Side-chain edits to a minibinder for a Nitrospinota response regulator

The target is a two-component system response regulator from Nitrospinota.

Target sequence: MIDSNKKHIVLVVEDDADDFFLISRILKTVDFKFKFDIIWVKDGLEAMDYLLRREKWQDPALSPLPSLILLDINMPKKNGLEVLKEIKTHETLKNLITIIFTSSKNELNIVLSYELGANSYIHKSSEIDQLEKKIKLLFSYWLEVAELPSRASDHSS

Starting binder sequence: MTKERAEELVDDYRRRGAIIGRKSAEHSELNKLSDEELKKLIEEAEEIGLEKWEISMLKFVLEDR

Modelled complex:
């Protein structure tokens, strides 16, 4: 129990591979006080397949429930606001912490995101140093400081 | 190797959450490639028709070794 590390799952919903790998490289350089795994889904349709364990995500070992969802808005097939609405209207998914993390400059999206139930909205900075600061703060707050909704059956130790 | 097999290896790696060192990555078929095999695949990647993200994944795997 004392040496047991709770490992978080972070679902990153991002269609731009360059953005995903940049975020990933930043995350590898930061020494967090908690353990986590990143799972990458490439569009909104795959995000819902993951969360509902459909198609190639049917095996629960490959699709654990995330502690945190990072959700871009501008994606093909199903955009991030559509995904957000589905998550927050779904009885078993609505309590998942869902963060809009996007380079979108449309300020209406901030209001719409919060109206749809987003837990936070964070604009991706084009400056690497600022992006790193935001990612460090985002992960530290939600995975170290914040108390997350618990699941009765999900205590690995 | 064929385009289809290479894409299968990359997608298997991605779905295992192996990008940030998830333990299931040790069992991915992509991780069984030697450094030399991986470098050769990266060099041939555009010619066999891999997408940009797949090539980026292969480079990321090699860099992480």
């Amino acid at each position: 129990m004392i040496d047991s590390n709770k490992k978080h799952i972070v679902l990153v919903v991002e269609d731009d591979a360059d953005d995903f790998f940049l975020i990933s490289r930043i995350l590898k350089t930061v020494d967090f006080k908690f353990k986590f795994d990143i799972i990458w889904v490439k569009d909104g349709l795959e995000a819902m397949d993951y969360l509902l364990r459909r198609e190639k995500w049917q095996d629960p070992a490959l699709s654990p429930l995330p502690s945190l969802i990072l959700l871009d808005i501008n994606m093909p097939k199903k955009n991030g606001l559509e995904v957000l609405k589905e998550i927050k209207t779904h009885e078993t998914l609505k309590n998942l912490i869902t963060i809009i993390f996007t380079s979108s400059k449309n300020e209406l999206n901030i209001v719409l995101s919060y109206e749809l139930g987003a837990n936070s909205y964070i604009h991706k900075s084009s400056e690497i140093d600022q992006l790193e600061k935001k990612i460090k703060l985002l992960f530290s707050y939600w995975l170290e400081v914040a108390e997350l909704p618990s699941r009765a059956s999900d205590h690995s130790s | 190797m064929t385009k289809e097999r290479a894409e299968e290896l990359v997608d298997d790696y991605r779905r295992r959450g192996a990008i940030i060192g998830r333990k299931s990555a040790e069992h991915s078929e992509l991780n069984k490639l030697s450094d030399e095999e991986l470098k050769k695949l990266i060099e041939e990647a555009e010619e066999i028709g891999l997408e940009k993200w797949e090539i980026s994944m292969l480079k990321f795997v090699l860099e992480d070794r």

All structures and binding effects here are computational predictions, with no experimental measurements behind them.

With R14I, G17A and R22I, the binder is predicted to hold the target far less firmly than the starting design, our first reference. No reliable bound pose emerges. In the reference, binder Arg14 and Arg22 form salt bridges with target Glu46 and Asp37, which isoleucine cannot do, while binder Gly17 only grazes the target. The effects of the three edits cannot be separated.

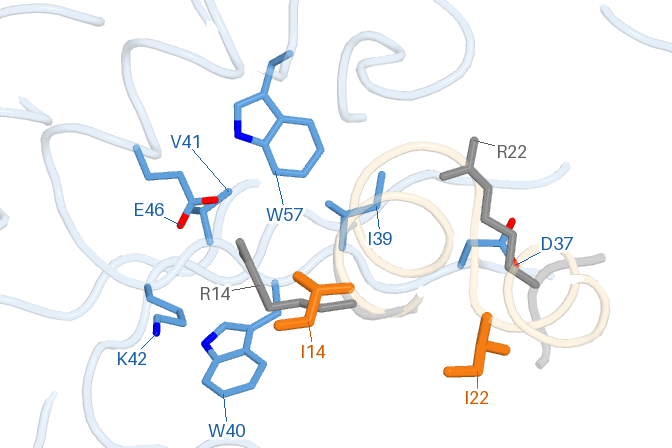
R14I and R22I laid onto the earlier design's pose near target Asp37, Trp40 and Glu46, with old side chains gray, new ones orange and target residues blue. Each close-up shows one of several predicted models, with close polar atoms joined by dashes; the text counts only contacts that most of the models share.

The binder bearing R14L, R22Y and F60Y is predicted to fall far short of the reference, again without a dependable pose. The same arginines lose their charge, and a hydroxyl is added to binder Phe60, which lies against target Phe21, Ser24, Arg25 and Lys28. Any of these changes could be responsible.

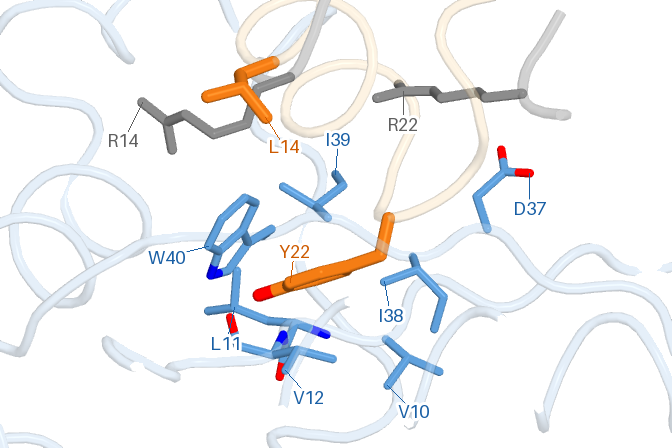
R14L and R22Y laid onto the earlier design's pose, with target Asp37, Ile38, Ile39 and Trp40.

Next comes R14N, which gives a much looser predicted binder that cannot be reliably placed on the target. Binder Arg14, in the first helix, rests on target Trp40 and Lys42, hydrogen-bonds to the Trp40 backbone and pairs with Glu46. Asparagine can make hydrogen bonds, but probably lacks the reach and charge for this job.

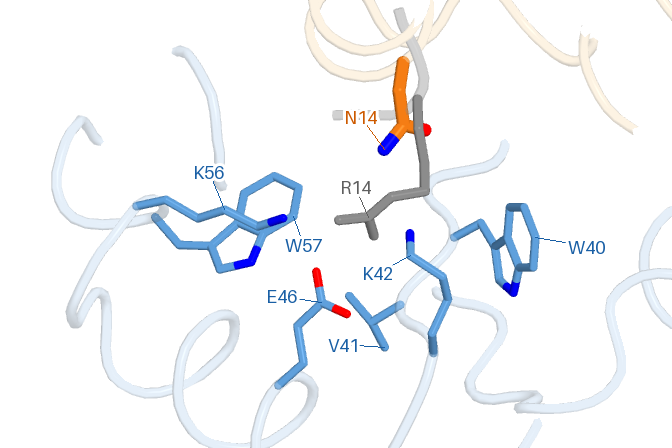
R14N with target Trp40, Lys42, Glu46 and Lys56.

Taken as a whole, the F60W, D64Y mutant is expected to bind more tightly and becomes the reference. Both edits sit in the binder's third helix. Trp60 covers the same target residues as phenylalanine did, with a larger ring system. Tyr64 gives up the aspartate's salt bridge with target Lys28, lying against that lysine instead and hydrogen-bonding to target Arg25. Binder Arg22 loses its hydrogen bond to the target's Ala61 backbone. Broader packing may outweigh these losses, though neither edit can be credited alone.

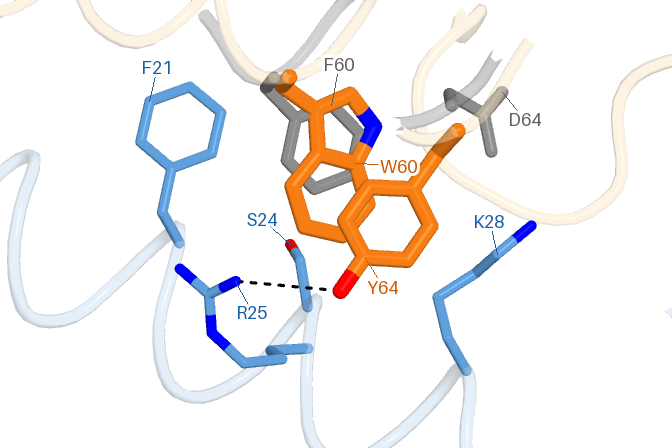
F60W and D64Y with target Phe21, Ser24, Arg25 and Lys28.

Relative to the reference, R14K makes a far poorer binder in the prediction, with no trustworthy pose. Lysine keeps the positive charge, so charge alone is not enough. Arginine's flat guanidinium group probably matters because it can engage target Glu46 and the Trp40 backbone together, a harder task for a lone amino group.

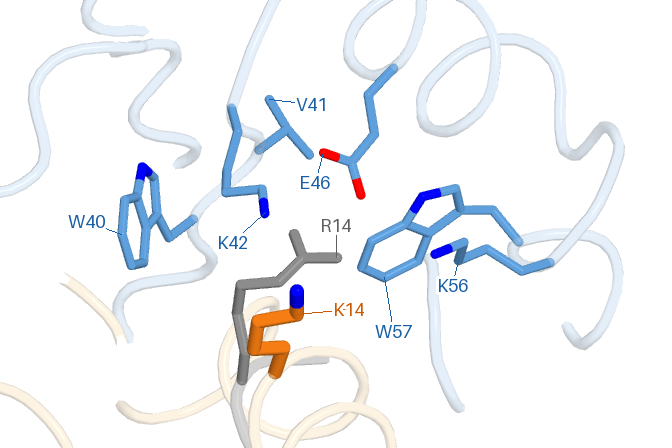
R14K laid onto the earlier design's pose, with target Trp40, Lys42, Glu46 and Lys56.

Versus the reference, the R16E mutant is predicted to be the stronger binder, and the edit is kept. Binder Arg16, in the first helix, has no lasting contact with the target, and Glu16 merely brushes target Leu62. Binder Arg22 gains a backbone hydrogen bond to target Asp37. These contacts explain little, although removing one of several neighboring positive charges may help settle this part of the binder.

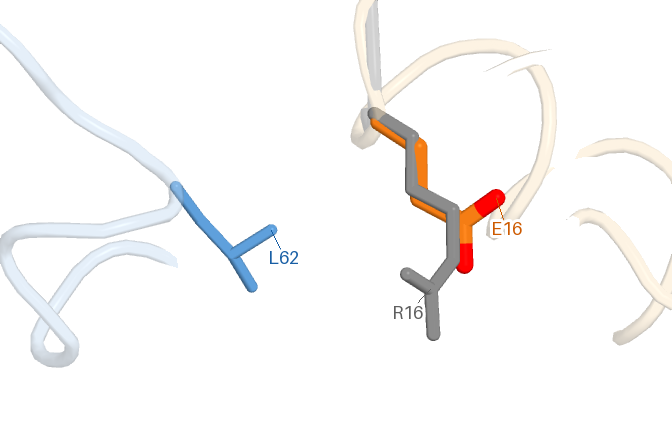
R16E with target Leu62.

With G17R, R22D and Y64M, the binder is computed to hold the target more firmly, and all three edits are carried forward. Where glycine hardly touched, binder Arg17 reaches from the loop to lie on target Asp37 and Ile39, form a salt bridge with Asp37 and hydrogen-bond to the Ala61 backbone. It thus takes over much of what Arg22 did in the starting design, while Asp22 keeps the backbone hydrogen bond to Asp37.

Binder Met64 still leans on target Lys28 but loses the hydrogen bond to Arg25, which regains its salt bridge with binder Glu63. Binder Arg14 comes away from target Lys42. The new arginine is a plausible source of the gain, but its effect is not isolated.

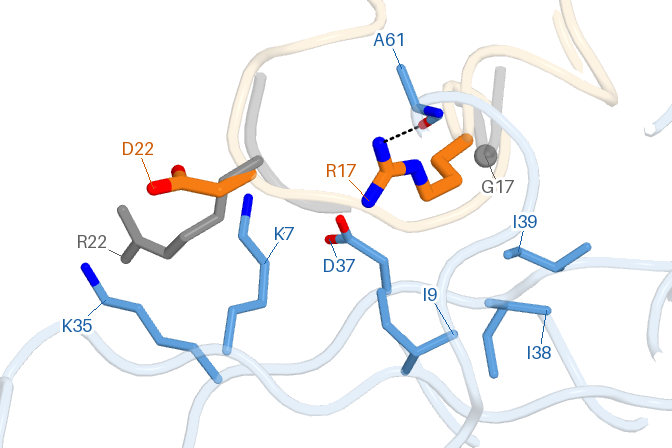
G17R and R22D with target Lys7, Asp37, Ile39 and Ala61.

The binder bearing I20A is predicted to underperform the reference by a wide margin and finds no convincing pose. From the loop, binder Ile20 nestles among target Ser24, Leu27, Lys28, Phe36 and Ile38, and its backbone hydrogen-bonds to that of Ile38. Alanine's methyl group would leave most of this largely nonpolar hollow empty, likely removing an anchor.

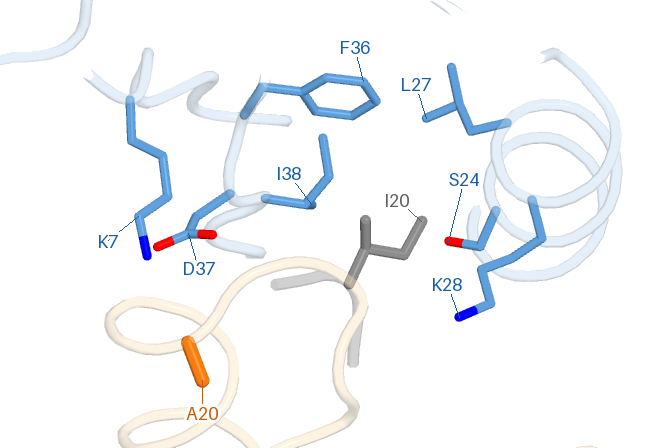
I20A laid onto the earlier design's pose, with target Ser24, Leu27, Lys28, Phe36 and Ile38.

The edit under evaluation now is I19M, and the modelled binding is much looser. Binder Ile19 sits against target Phe20 and Trp40, whereas Met19 touches Phe20 and Phe21, and neighboring Ile20 loses its backbone hydrogen bond to target Ile38. Both side chains are hydrophobic, so shape seems to count: the flexible, unbranched methionine may let the loop slip.

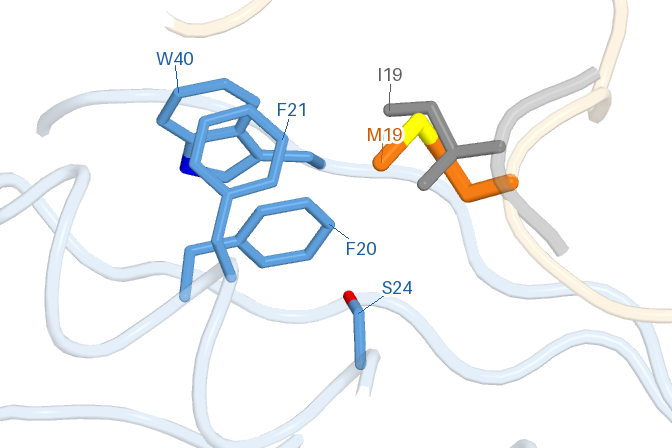
I19M with target Phe20, Phe21 and Trp40.

Taken together, W60F and E63D are expected to weaken binding, and neither is kept. Binder Phe60 touches the same target residues as tryptophan, Asp63 retains the glutamate's packing and salt bridge with target Arg25, and binder Asp22 even gains a salt bridge with target Lys7. The contacts do not explain the decline, though both new side chains are smaller and may fit less snugly.

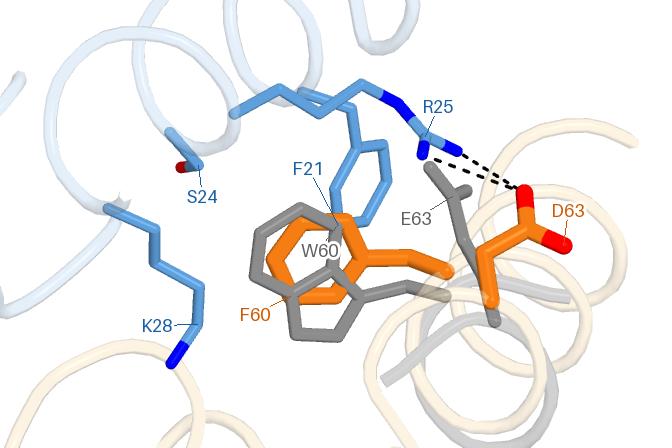
W60F and E63D with target Phe21, Ser24, Arg25 and Lys28.

Relative to the reference, I20V with W60M makes a much poorer predicted binder, whose position on the target is uncertain. Valine shortens the side chain beside target Leu27 and Phe36, while methionine removes the aromatic ring over target Phe21. This mutant alone cannot show which loss matters more.

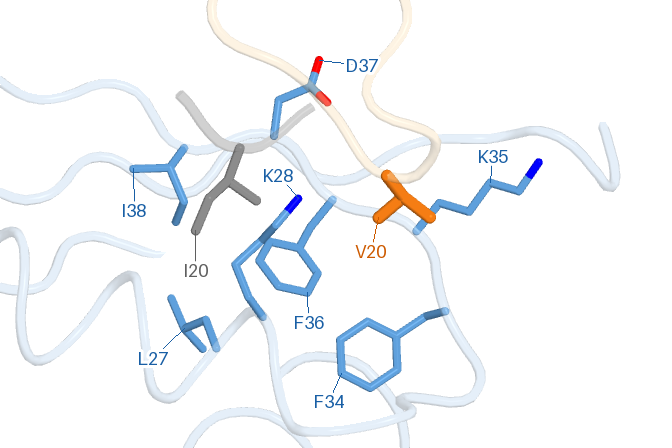
I20V laid onto the earlier design's pose, with target Leu27, Lys28, Phe36 and Ile38.

Versus the reference, the D22G mutant is computed to be far weaker and yields no credible pose. Binder Asp22 contributes a backbone hydrogen bond to target Asp37, as arginine did before it, and glycine could in principle do the same. Perhaps glycine's extra freedom lets the loop stray from its binding shape.

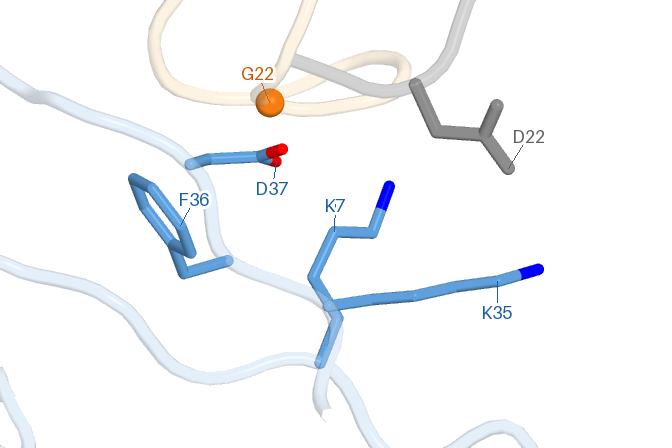
D22G laid onto the earlier design's pose, with target Lys7, Lys35, Phe36 and Asp37.

With I20V by itself, the binder is predicted to hold the target less firmly, though it keeps a defined pose. Binder Val20 preserves most of the isoleucine's packing and the backbone bond to target Ile38, but no longer reaches Leu27. Binder Arg17 loses its hydrogen bond to target Ala61, and binder Asp22 pairs with target Lys7 while approaching the like charge of Asp37. Valine costs less than alanine, suggesting that the hollow rewards being filled.

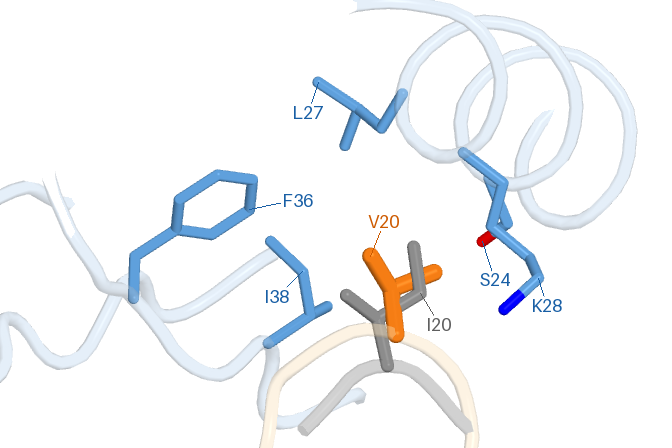
I20V with target Ser24, Leu27, Lys28, Phe36 and Ile38.

The binder bearing I19K falls far behind the reference in the prediction, with no settled pose. Lysine puts a charge where isoleucine meets the rings of target Phe20 and Trp40. Burying that charge is probably costly, and lysine, like methionine, lacks isoleucine's branched shape.

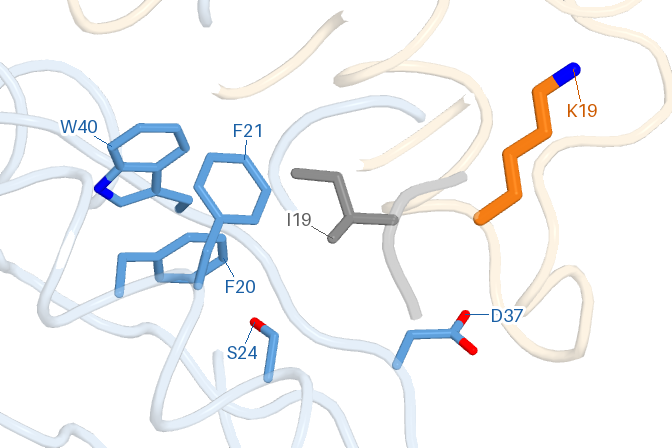
I19K laid onto the earlier design's pose, with target Phe20, Phe21 and Trp40.

Now W60M is evaluated on its own, and the result is a far looser predicted binder with no reliable placement. This edit is therefore enough to account for the large drop seen when it accompanied I20V. A thin, flexible methionine apparently cannot replace a broad ring spread across target Phe21, Ser24, Arg25 and Lys28.

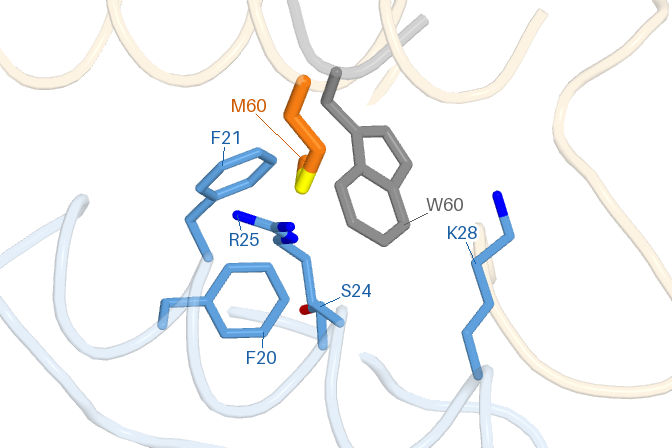
W60M with target Phe21, Ser24, Arg25 and Lys28.

Taken as a whole, the I20D, G21K, W60F mutant is expected to bind far less tightly, and no clear pose is found. Aspartate brings a charge into the hollow that binder Ile20 fills, lysine adds bulk where binder Gly21 skims target Phe36 and Asp37, and the ring at binder position 60 shrinks. Given the other results at position 20, the aspartate is a likely culprit, though an unproven one.

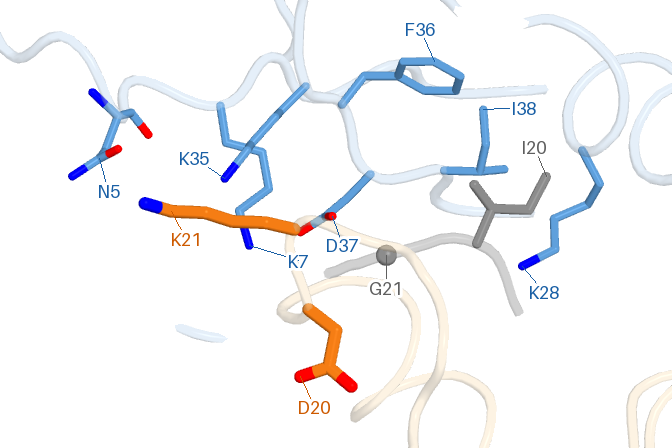
I20D and G21K laid onto the earlier design's pose, with target Lys28, Phe36, Asp37 and Ile38.

Relative to the reference, I19V with E63F makes the binder much poorer in the model, leaving it without a dependable pose. Valine keeps the branching at binder position 19 but offers less surface to target Phe20 and Trp40. Phenylalanine cannot make binder Glu63's salt bridge with target Arg25. Either or both could explain the drop.

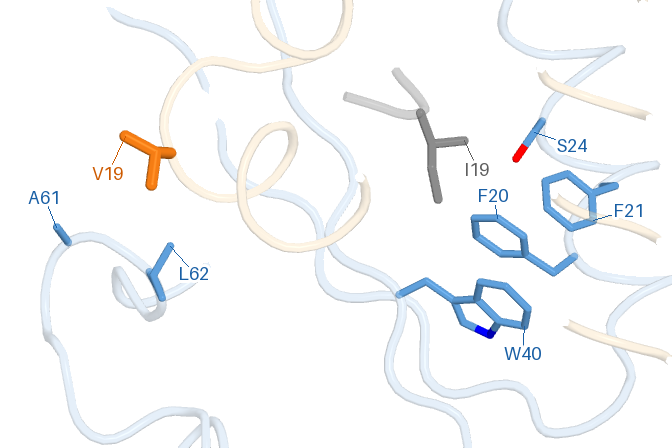
I19V laid onto the earlier design's pose, with target Phe20, Phe21 and Trp40.

Versus the reference, the R14E, R17M mutant is predicted to be the weaker binder by far. Binder Glu14 finds a salt bridge with target Lys42, but the arginine's links to Trp40 and Glu46 disappear. Binder Met17 makes no sustained contact, forfeiting target Asp37, Ile39 and Ala61. Binder Asp11 and Arg15 also let go of target Lys56, while binder Ser56 gains a hydrogen bond to target Asp18. The new contacts seem to be poor compensation for such widespread losses.

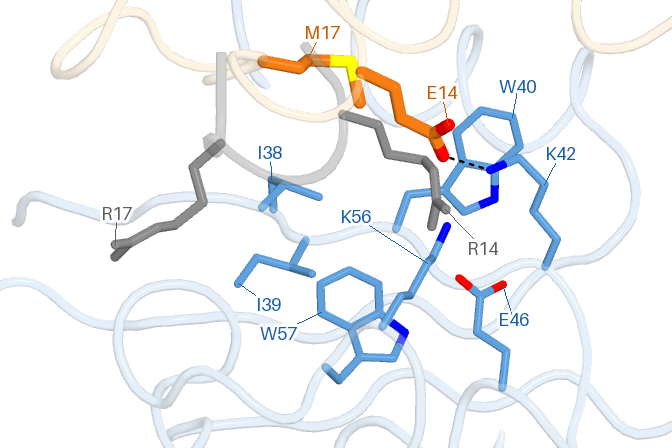
R14E and R17M with target Ile39, Trp40, Lys42, Glu46 and Lys56.

With W60H, the binder is predicted to hold the target far less firmly, and its pose becomes unreliable. Histidine is aromatic, but smaller and more polar than tryptophan or phenylalanine. The patch formed by target Phe21, Ser24, Arg25 and Lys28 appears to need a large, mostly nonpolar ring.

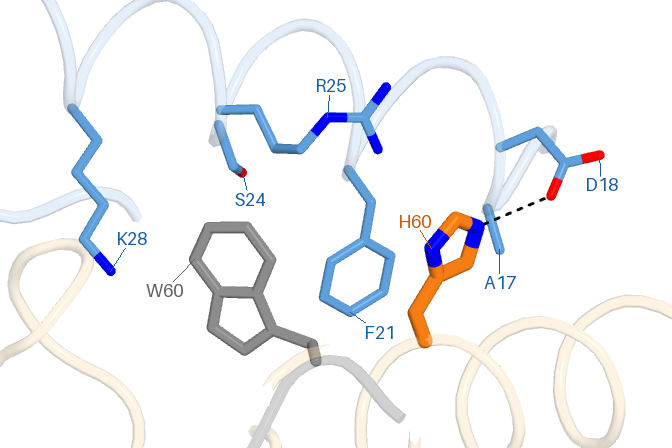
W60H with target Phe21, Ser24, Arg25 and Lys28.

The best design overall is the reference established by G17R, R22D and Y64M. It differs from the start by R16E, G17R, R22D, F60W and D64M, and is predicted to bind far better, with a confidently modelled interface.

Final binder sequence: MTKERAEELVDDYRRERAIIGDKSAEHSELNKLSDEELKKLIEEAEEIGLEKWEISMLKWVLEMR

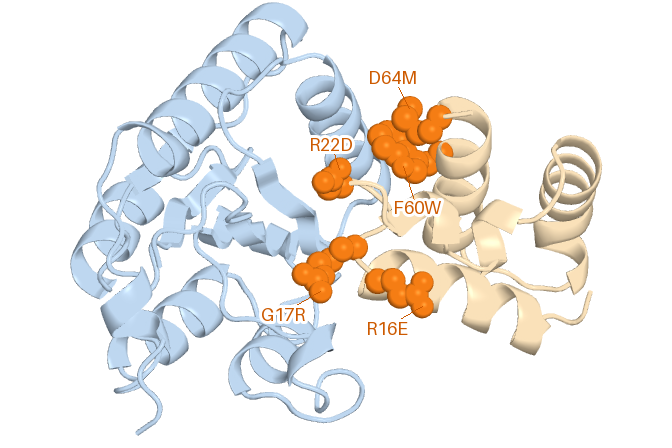
The whole final complex, with the target pale blue, the binder pale orange and the side chains that differ from the start as orange spheres.

For this target, the predictions favor a closely fitted hydrophobic center. Binder position 19 does best with isoleucine against target Phe20 and Trp40, and position 20 with isoleucine reaching Leu27, Phe36 and Ile38. Position 60 calls for a large aromatic ring over target Phe21, with tryptophan in the best design. Binder Trp53, Ser56 and Met57 add packing around target Phe21 and Trp40, although they are never varied.

Around that center, the predictions favor arginine at binder position 14, facing target Glu46 and the Trp40 backbone. The best design also has Arg17 pairing with target Asp37, Glu63 pairing with target Arg25 and Met64 resting on target Lys28, though these are only tested alongside other edits. Binder Asp11 and Arg15, also unvaried, engage target Lys56, and glutamate is preferred to arginine at the peripheral binder position 16.

The predictions argue against replacing binder Arg14, even with lysine, against shrinking Ile20, and against methionine or lysine at position 19, glycine at 22, and methionine or histidine at 60. At these positions, the shape of a side chain appears to matter as much as its chemical class.